Substitutions in an antibody Fv against a STAS domain protein

The target was a STAS domain-containing protein from Oscillatoriales, possibly one domain of a longer chain. The site was mostly helical, with many lysines and arginines alongside a hydrophobic patch.

Target sequence: MALLIRPSNDFNKKNSSLLQKKLQKILATRSEHCCVVDLASLNSINNYGLMTLFALRRIAKKNDCNLYLINLNDSVKYCLELTGLDQIFEVKQKSRQTHLNSEILCH

Starting Fv: VH: QVQLQQSGPELVRPGASVKMSCKASGYIVADLETHWVKQRPGQALEWIGMIDAGQGKITLNQKFRGKATLNVDKSSNTAYMQLSSLTSEDSAVYYCARFNNALDYWGQGTTLTVSS VL: DIQMTQSPASLSASVGETVTITCRASENIRFDLTWYQQKQGKSPQLLVYNSFLLGEGVPSRFSGSGSGTQFSLKINSLQPEDFGGYFCQHDYRSPWTFGGGTKLEVK

Modelled complex:
């Protein structure tokens, strides 16, 4: 099954650091092959957000876990395309039945 | 404040071993990777490897396998590097640095001189 | 190993000038490029990571750009404290490697 990460707000220095620590601890004790970052709560993506995505990608890669992004609004998607970062982050379609639980099936 | 305090200069003979320390303050050393870097005059810096004591992971540059050994003592919040079978090619300044999105804090360096 | 080629090896400039230093990777390293400053006899200091993100407390006159194999560090309006050594480094895969450095000297 996939590990789901769902930030509740735009990224800042504090919540980015906490999220990175949390992911490091989870992956140190679990053998997840799929990690999904749900960006539904982001209005836009700032430099802390970009730094956070890079850091999460690095943590996932170190633990042989694939990182995917879901629920990008048009503003965030455009920012990734403008910077060329859409070429290094994989975006997946979200299931319409996401109310069931926080798990995302990796197929 | 984040600081990495390295042990003092070493003067040793060829064939010996040396153990250098890197004491972290302002953060828990096992929470982040500690990296080691070699610097010789007139040459590019060389990455030796890293240790992530929290995950129990060590990665070494293949060039330094059998030469360098990395450890962390969590109780003293200190990282260590041992260099074995020393030659004049090992004479350099050695840095420790922590990884937090990049090597953001570096120790002051430990000068190693290997002389016959 | 990924080779990092830095240019120029040395550069003379005056306070107030704008300078650009480049770094070329022998393989595509995406955005995994970091810039450091090192003054003579001192340890390195972080300037820019992930090609374009400024380190904590780094003045905004520093900026980085590039992706793939070509990267640049730009210093607008040089200050007296900016003279010294600069080098790039990749963290794309093991082993991490460094550029040969650029010495920025006062004219």
């Amino acid at each position: 099954m996939a590990l789901l990460i769902r930030p509740s707000n735009d990224f800042n220095k504090k919540n980015s650091s906490l999220l990175q620590k949390k992911l490091q601890k989870i992956l140190a004790t679990r053998s997840e092959h799929c990690c999904v970052v749900d960006l539904a709560s982001l209005n836009s993506i700032n430099n802390y957000g970009l730094m956070t995505l890079f850091a999460l990608r690095r943590i996932a890669k170190k633990n042989d876990c694939n990182l995917y992004l879901i629920n990008l609004n048009d503003s965030v998607k455009y920012c990734l395309e403008l910077t060329g970062l859409d070429q290094i982050f994989e975006v997946k379609q979200k299931s319409r039945q996401t109310h069931l639980n926080s798990e995302i099936l990796c197929h | 404040q984040v600081q990495l305090q390295q042990s003092g200069p070493e003067l040793v003979r060829p064939g010996a071993s040396v153990k250098m320390s890197c004491k972290a303050s302002g953060y828990i050393v096992a929470d982040l990777e500690t990296h080691w870097v070699k610097q010789r005059p007139g040459q590019a810096l060389e990455w030796i490897g890293m240790i992530d004591a929290g995950q129990g992971k060590i990665t070494l540059n293949q060039k330094f396998r059998g030469k360098a050994t990395l450890n962390v003592d969590k109780s003293s919040n200190t990282a260590y590097m041992q260099l074995s079978s020393l030659t004049s090619e090992d004479s350099a300044v050695y840095y420790c640095a922590r990884f937090n999105n990049a090597l953001d804090y570096w120790g002051q360096g430990t000068t190693l001189t290997v002389s016959s | 190993d990924i080779q990092m080629t830095q240019s120029p090896a040395s550069l003379s400039a005056s306070v107030g000038e704008t300078v650009t230093i480049t770094c070329r990777a022998s393989e595509n390293i995406r955005f995994d490029l970091t810039w450091y400053q090192q003054k003579q006899g001192k340890s390195p200091q972080l300037l820019v990571y992930n090609s374009f993100l400024l380190g904590e407390g780094v003045p905004s006159r520093f900026s980085g750009s590039g992706s793939g194999t070509q990267f640049s560090l730009k210093i607008n309006s040089l200050q007296p404290e900016d003279f010294g050594g600069y080098f790039c480094q990749h963290d794309y895969r093991s082993p991490w490697t460094f550029g040969g450095g650029t010495k920025l000297e006062v004219k």

Every structure and binding change here came from a computational prediction, and none was observed experimentally. Binder residues are marked HC (heavy chain) or LC (light chain) and numbered sequentially along each chain. Each variant was compared with the template, the best design up to that point.

The LC Asp91 to Leu variant was predicted to underperform the template by a wide margin. The CDR-L3 aspartate had only grazed target Arg58, yet with leucine no reliable pose emerged. A charge near that arginine may have mattered, but so slight a contact did not explain the result.

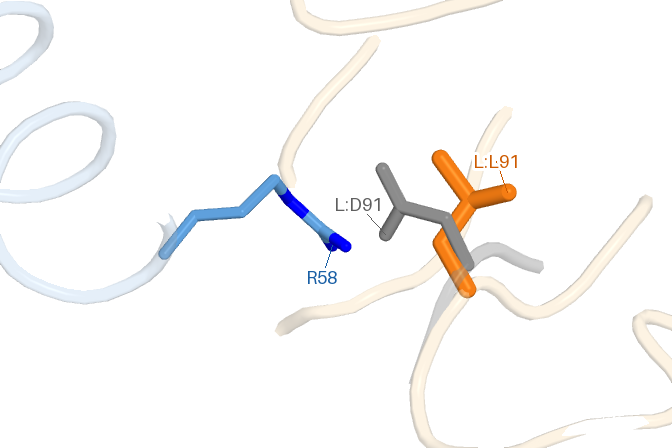
LC Asp91 to Leu beside target Arg58, with the old side chain gray, the new one orange and target residues blue. Only one of the repeated predictions is pictured each time, with dashes for its possible hydrogen bonds; the text counts only contacts that most of the models share.

For predicted binding, HC Lys57 to Met was an improvement and became the template. In CDR-H2, the lysine had rested against target Lys62 and hydrogen bonded to its backbone. Methionine lost the bond but kept the packing, probably benefiting from a similar reach without a positive charge beside another lysine.

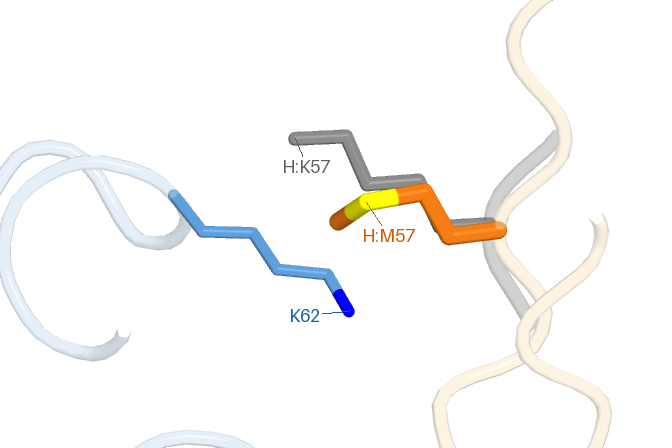
HC Lys57 to Met beside target Lys62.

The LC Asn50 to Asp change badly hurt modelled binding. The CDR-L2 asparagine had lain against target Phe54, and the variant could not be placed with confidence. Aspartate is nearly the same shape, so the cost of burying a charge against an aromatic ring was a plausible cause.

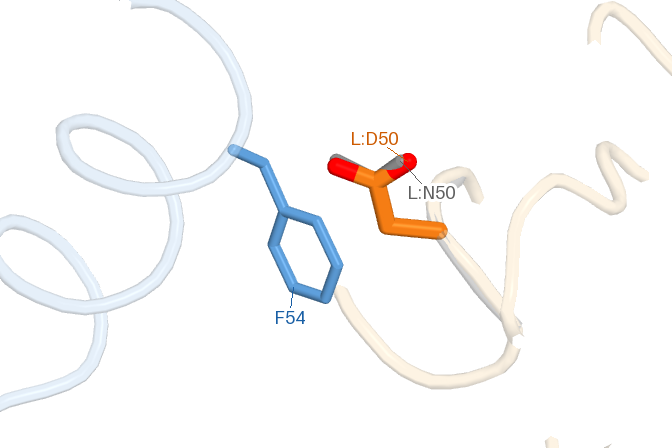
LC Asn50 to Asp near target Phe54, with the variant overlaid on the earlier pose.

The HC Gln55 to Lys variant fell far below the template in predicted binding. The CDR-H2 glutamine had hydrogen bonded to target Asn63. Lysine found no lasting partner, and the Fv took a different pose. An amide can both donate and accept hydrogen bonds, which lysine may have been unable to replace.

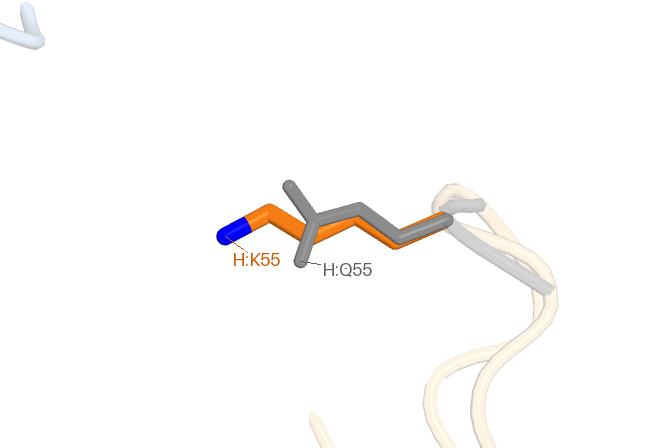
HC Gln55 to Lys, with the old binder overlaid on the new pose and no target residue close enough to draw.

In computed binding, HC Glu33 to Thr was neither a gain nor a loss, so the template stayed. The CDR-H1 glutamate had formed salt bridges with target Arg58 and Lys62, whereas threonine simply packed against Lys62. The pose shifted, bringing HC Met50 and Asp52 against target Lys62 and HC Gln55 against target Gln24. HC Asp31 lost its bridge to target Lys21, and HC Asn101 left target Met51, but LC Arg30 also moved clear of target Arg57. These changes may have roughly cancelled.

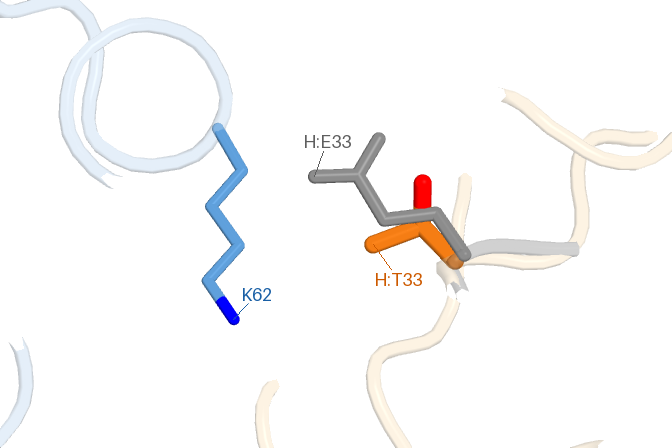
HC Glu33 to Thr near target Lys62, with the old binder overlaid on the new pose.

The HC Asp52 to Ser change was predicted to hurt binding severely. This CDR-H2 aspartate had also bridged to target Lys62, while the short, neutral serine held no consistent contact. Further away, LC Tyr49, Phe52 and Leu53 lost their packing against target Met51, Leu50 and Asn47, respectively. The bridge seemed to help seat the whole Fv.

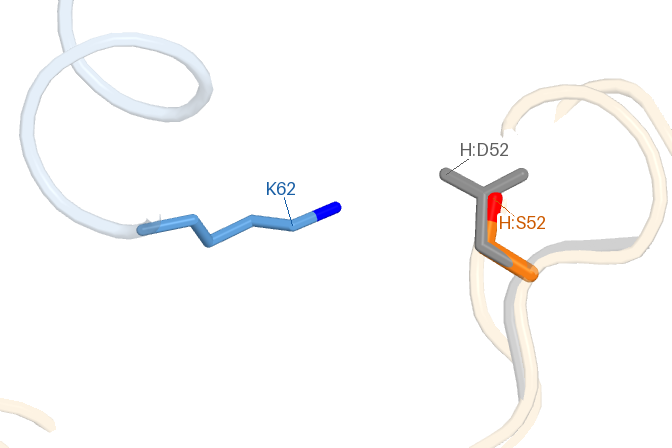
HC Asp52 to Ser near target Lys62, with the old binder overlaid on the new pose.

The HC Gly54 to Ile variant outperformed the template in predicted binding and replaced it. Glycine had made no stable contact from this CDR-H2 position, but isoleucine reached target Lys21, Gln24 and Lys25. Those residues have hydrocarbon stems beneath their polar tips, which likely gave it a useful surface to cover.

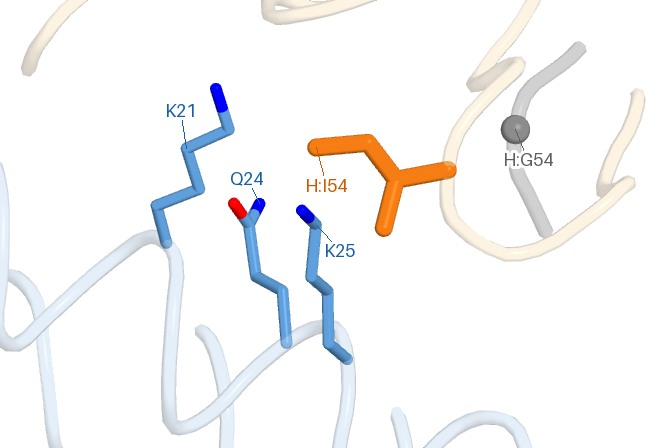
HC Gly54 to Ile beside target Lys21, Gln24 and Lys25.

For modelled binding, LC Glu56 to Gln was a step backward. The CDR-L2 glutamate had made a salt bridge with target Lys13, and glutamine did not stay in contact. HC Asp52 gained a hydrogen bond to target Gln24 and LC Asp32 a bridge to target Lys61, while HC Gln55 lost its bond to the target Gln24 backbone. With side-chain size almost unchanged, the missing charge was the likely cause.

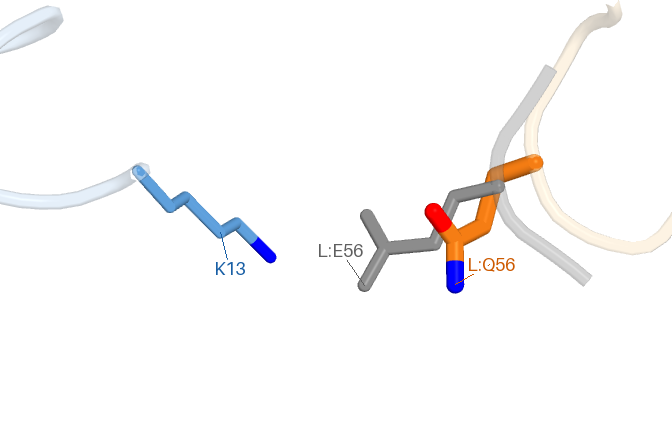
LC Glu56 to Gln near target Lys13.

The LC Leu53 to Arg change sharply reduced predicted binding. From CDR-L2, leucine had nestled against target Asn47, Leu50, Met51 and Phe54. Arginine managed only a hydrogen bond to Asn47. LC Tyr49 also came off target Met51, and LC Glu56 lost its bridge to target Lys13. New hydrogen bonds from HC Asp52 and Gln55 evidently could not make up for disrupting the hydrophobic patch.

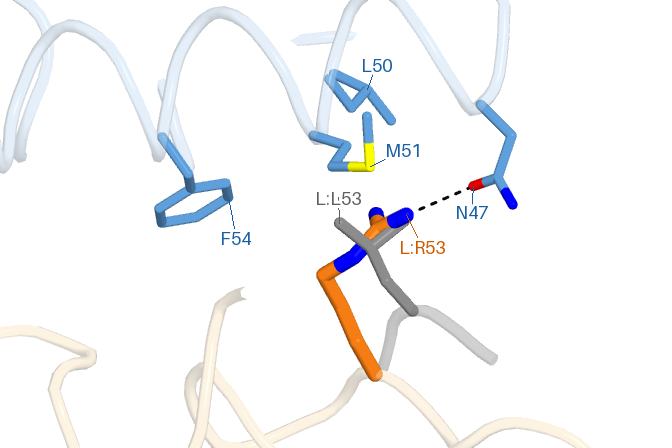
LC Leu53 to Arg beside target Asn47, Leu50, Met51 and Phe54.

The LC Asn50 to Asp variant, now built on the template with HC Met57 and Ile54, was predicted to underperform it. This time the aspartate stayed against target Phe54 and bridged to target Arg58, as did LC Asp91. However, HC Glu33 and LC Trp96 lost their contacts with that arginine, and HC Gln55 lost its bond to the target Gln24 backbone. The new bridges apparently displaced existing interactions, while the charge still sat beside an aromatic ring.

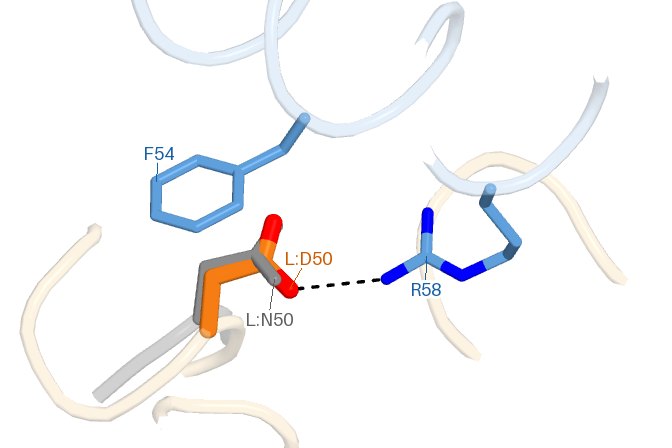
LC Asn50 to Asp beside target Phe54 and Arg58.

In computed binding, HC Gln55 to Glu was a large step backward. In this template, glutamine had hydrogen bonded to target Asn63 and the target Gln24 backbone while touching target Ala28. Glutamate gave no trustworthy pose. It cannot normally donate a hydrogen bond, and since lysine had also fared poorly, the position seemed to need a neutral amide.

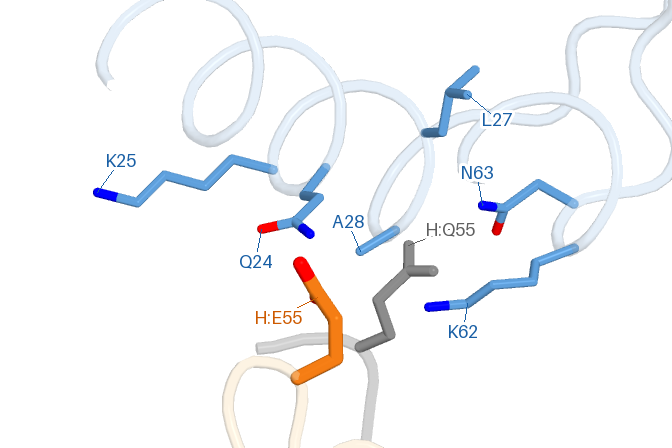
HC Gln55 to Glu among target Gln24, Lys25, Leu27, Ala28, Lys62 and Asn63.

The LC Arg30 to Gln change helped predicted binding and was carried forward. The CDR-L1 arginine had packed against target Ile88 but sat close to the like charge of target Arg57. Glutamine kept the packing and hydrogen bonded to Arg57, presumably turning a repulsion into an attraction. Elsewhere, LC Glu56 settled against target Lys13 and LC Trp96 left target Arg58.

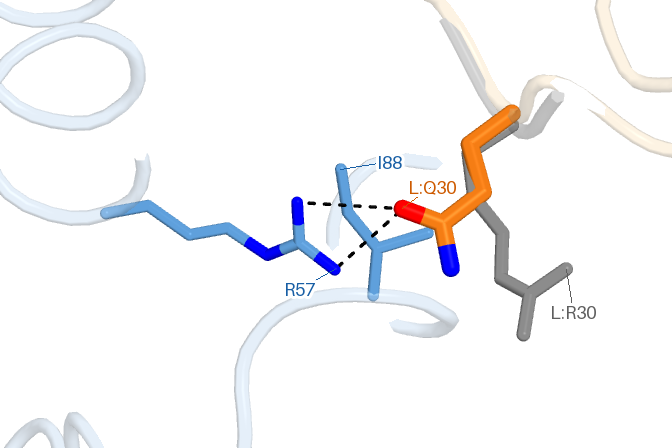
LC Arg30 to Gln beside target Arg57 and Ile88.

The HC Phe99 to Tyr variant roughly matched the template in modelled binding and was not kept. Both rings packed against target Arg58 from CDR-H3, and LC Leu53 picked up a contact with target Leu50. The added hydroxyl found no partner on the target, suggesting that the ring did the work.

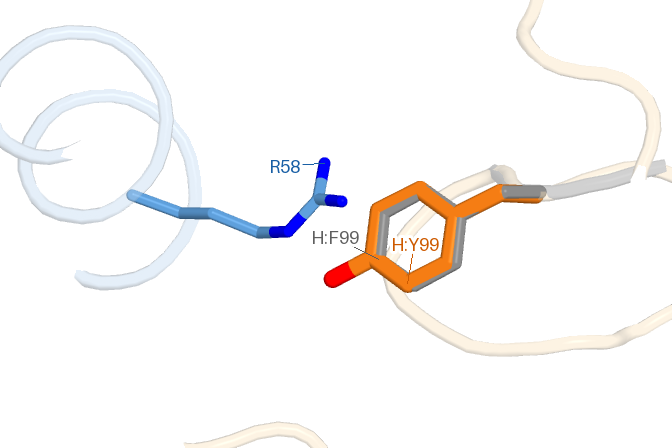
HC Phe99 to Tyr beside target Arg58.

For predicted binding, HC Ile54 to Leu was neither better nor worse, and isoleucine stayed. Both isomers lay against target Gln24 and Lys25. HC Gln55 gained packing with target Gln24, while LC Glu56 lost packing with target Lys13. Hydrophobic bulk seemed to count for more than the position of the branch.

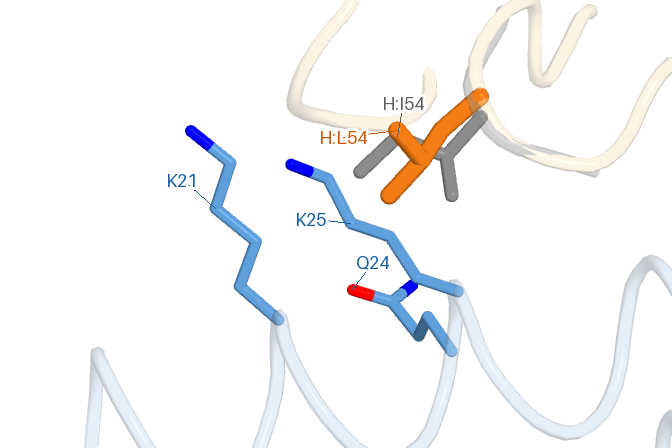
HC Ile54 to Leu near target Lys21, Gln24 and Lys25.

The LC Phe31 to Asn change hurt computed binding. The CDR-L1 phenylalanine had spanned target Phe54, Gly84, Leu85 and Ile88, whereas asparagine reached only Phe54 and Ile88. LC Trp96 returned to target Arg58, and LC Glu56 lost packing with target Lys13. A smaller, polar side chain probably covered this greasy surface too poorly.

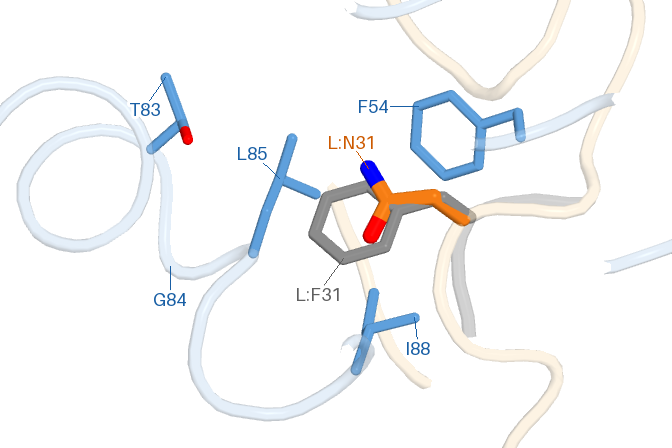
LC Phe31 to Asn near target Phe54, Thr83, Gly84, Leu85 and Ile88.

The best design overall carried HC Lys57 to Met, HC Gly54 to Ile and LC Arg30 to Gln. It was predicted to bind far better than the starting Fv, with a confidently modelled interface.

Final Fv: VH: QVQLQQSGPELVRPGASVKMSCKASGYIVADLETHWVKQRPGQALEWIGMIDAIQGMITLNQKFRGKATLNVDKSSNTAYMQLSSLTSEDSAVYYCARFNNALDYWGQGTTLTVSS VL: DIQMTQSPASLSASVGETVTITCRASENIQFDLTWYQQKQGKSPQLLVYNSFLLGEGVPSRFSGSGSGTQFSLKINSLQPEDFGGYFCQHDYRSPWTFGGGTKLEVK

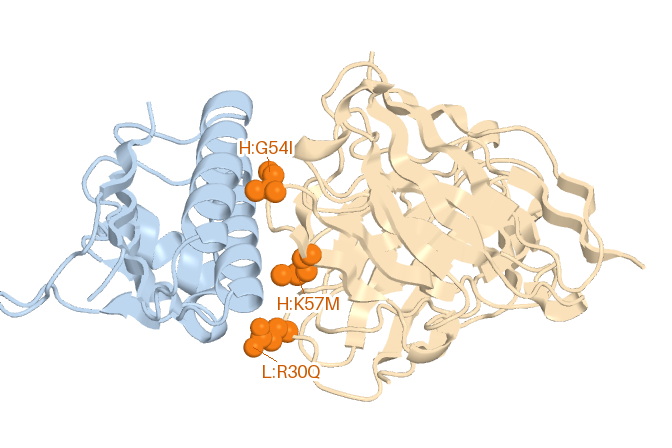
The final complex, with the target pale blue, the binder pale orange and side chains that differ from the start as orange spheres.

The predictions favored hydrophobic side chains over target Leu50, Met51, Phe54, Leu85 and Ile88, particularly LC Phe31 and Leu53, with the untested LC Tyr49 and Phe52 alongside. They also favored isoleucine or leucine at HC 54 against target Gln24 and Lys25, and methionine at HC 57 against target Lys62. Either phenylalanine or tyrosine served at HC 99 against target Arg58.

Acidic residues were preferred at HC 52 and LC 56, facing target Lys62 and Lys13, and at LC 91 for less clear reasons, while HC Glu33 was replaceable by threonine. Neutral amides were preferred at HC 55, LC 30 and LC 50. The things to avoid, by these predictions, were positive charges beside target Arg57 or Lys62, charged or smaller polar replacements on the hydrophobic patch, and acids in place of well-seated amides, even on so basic a site.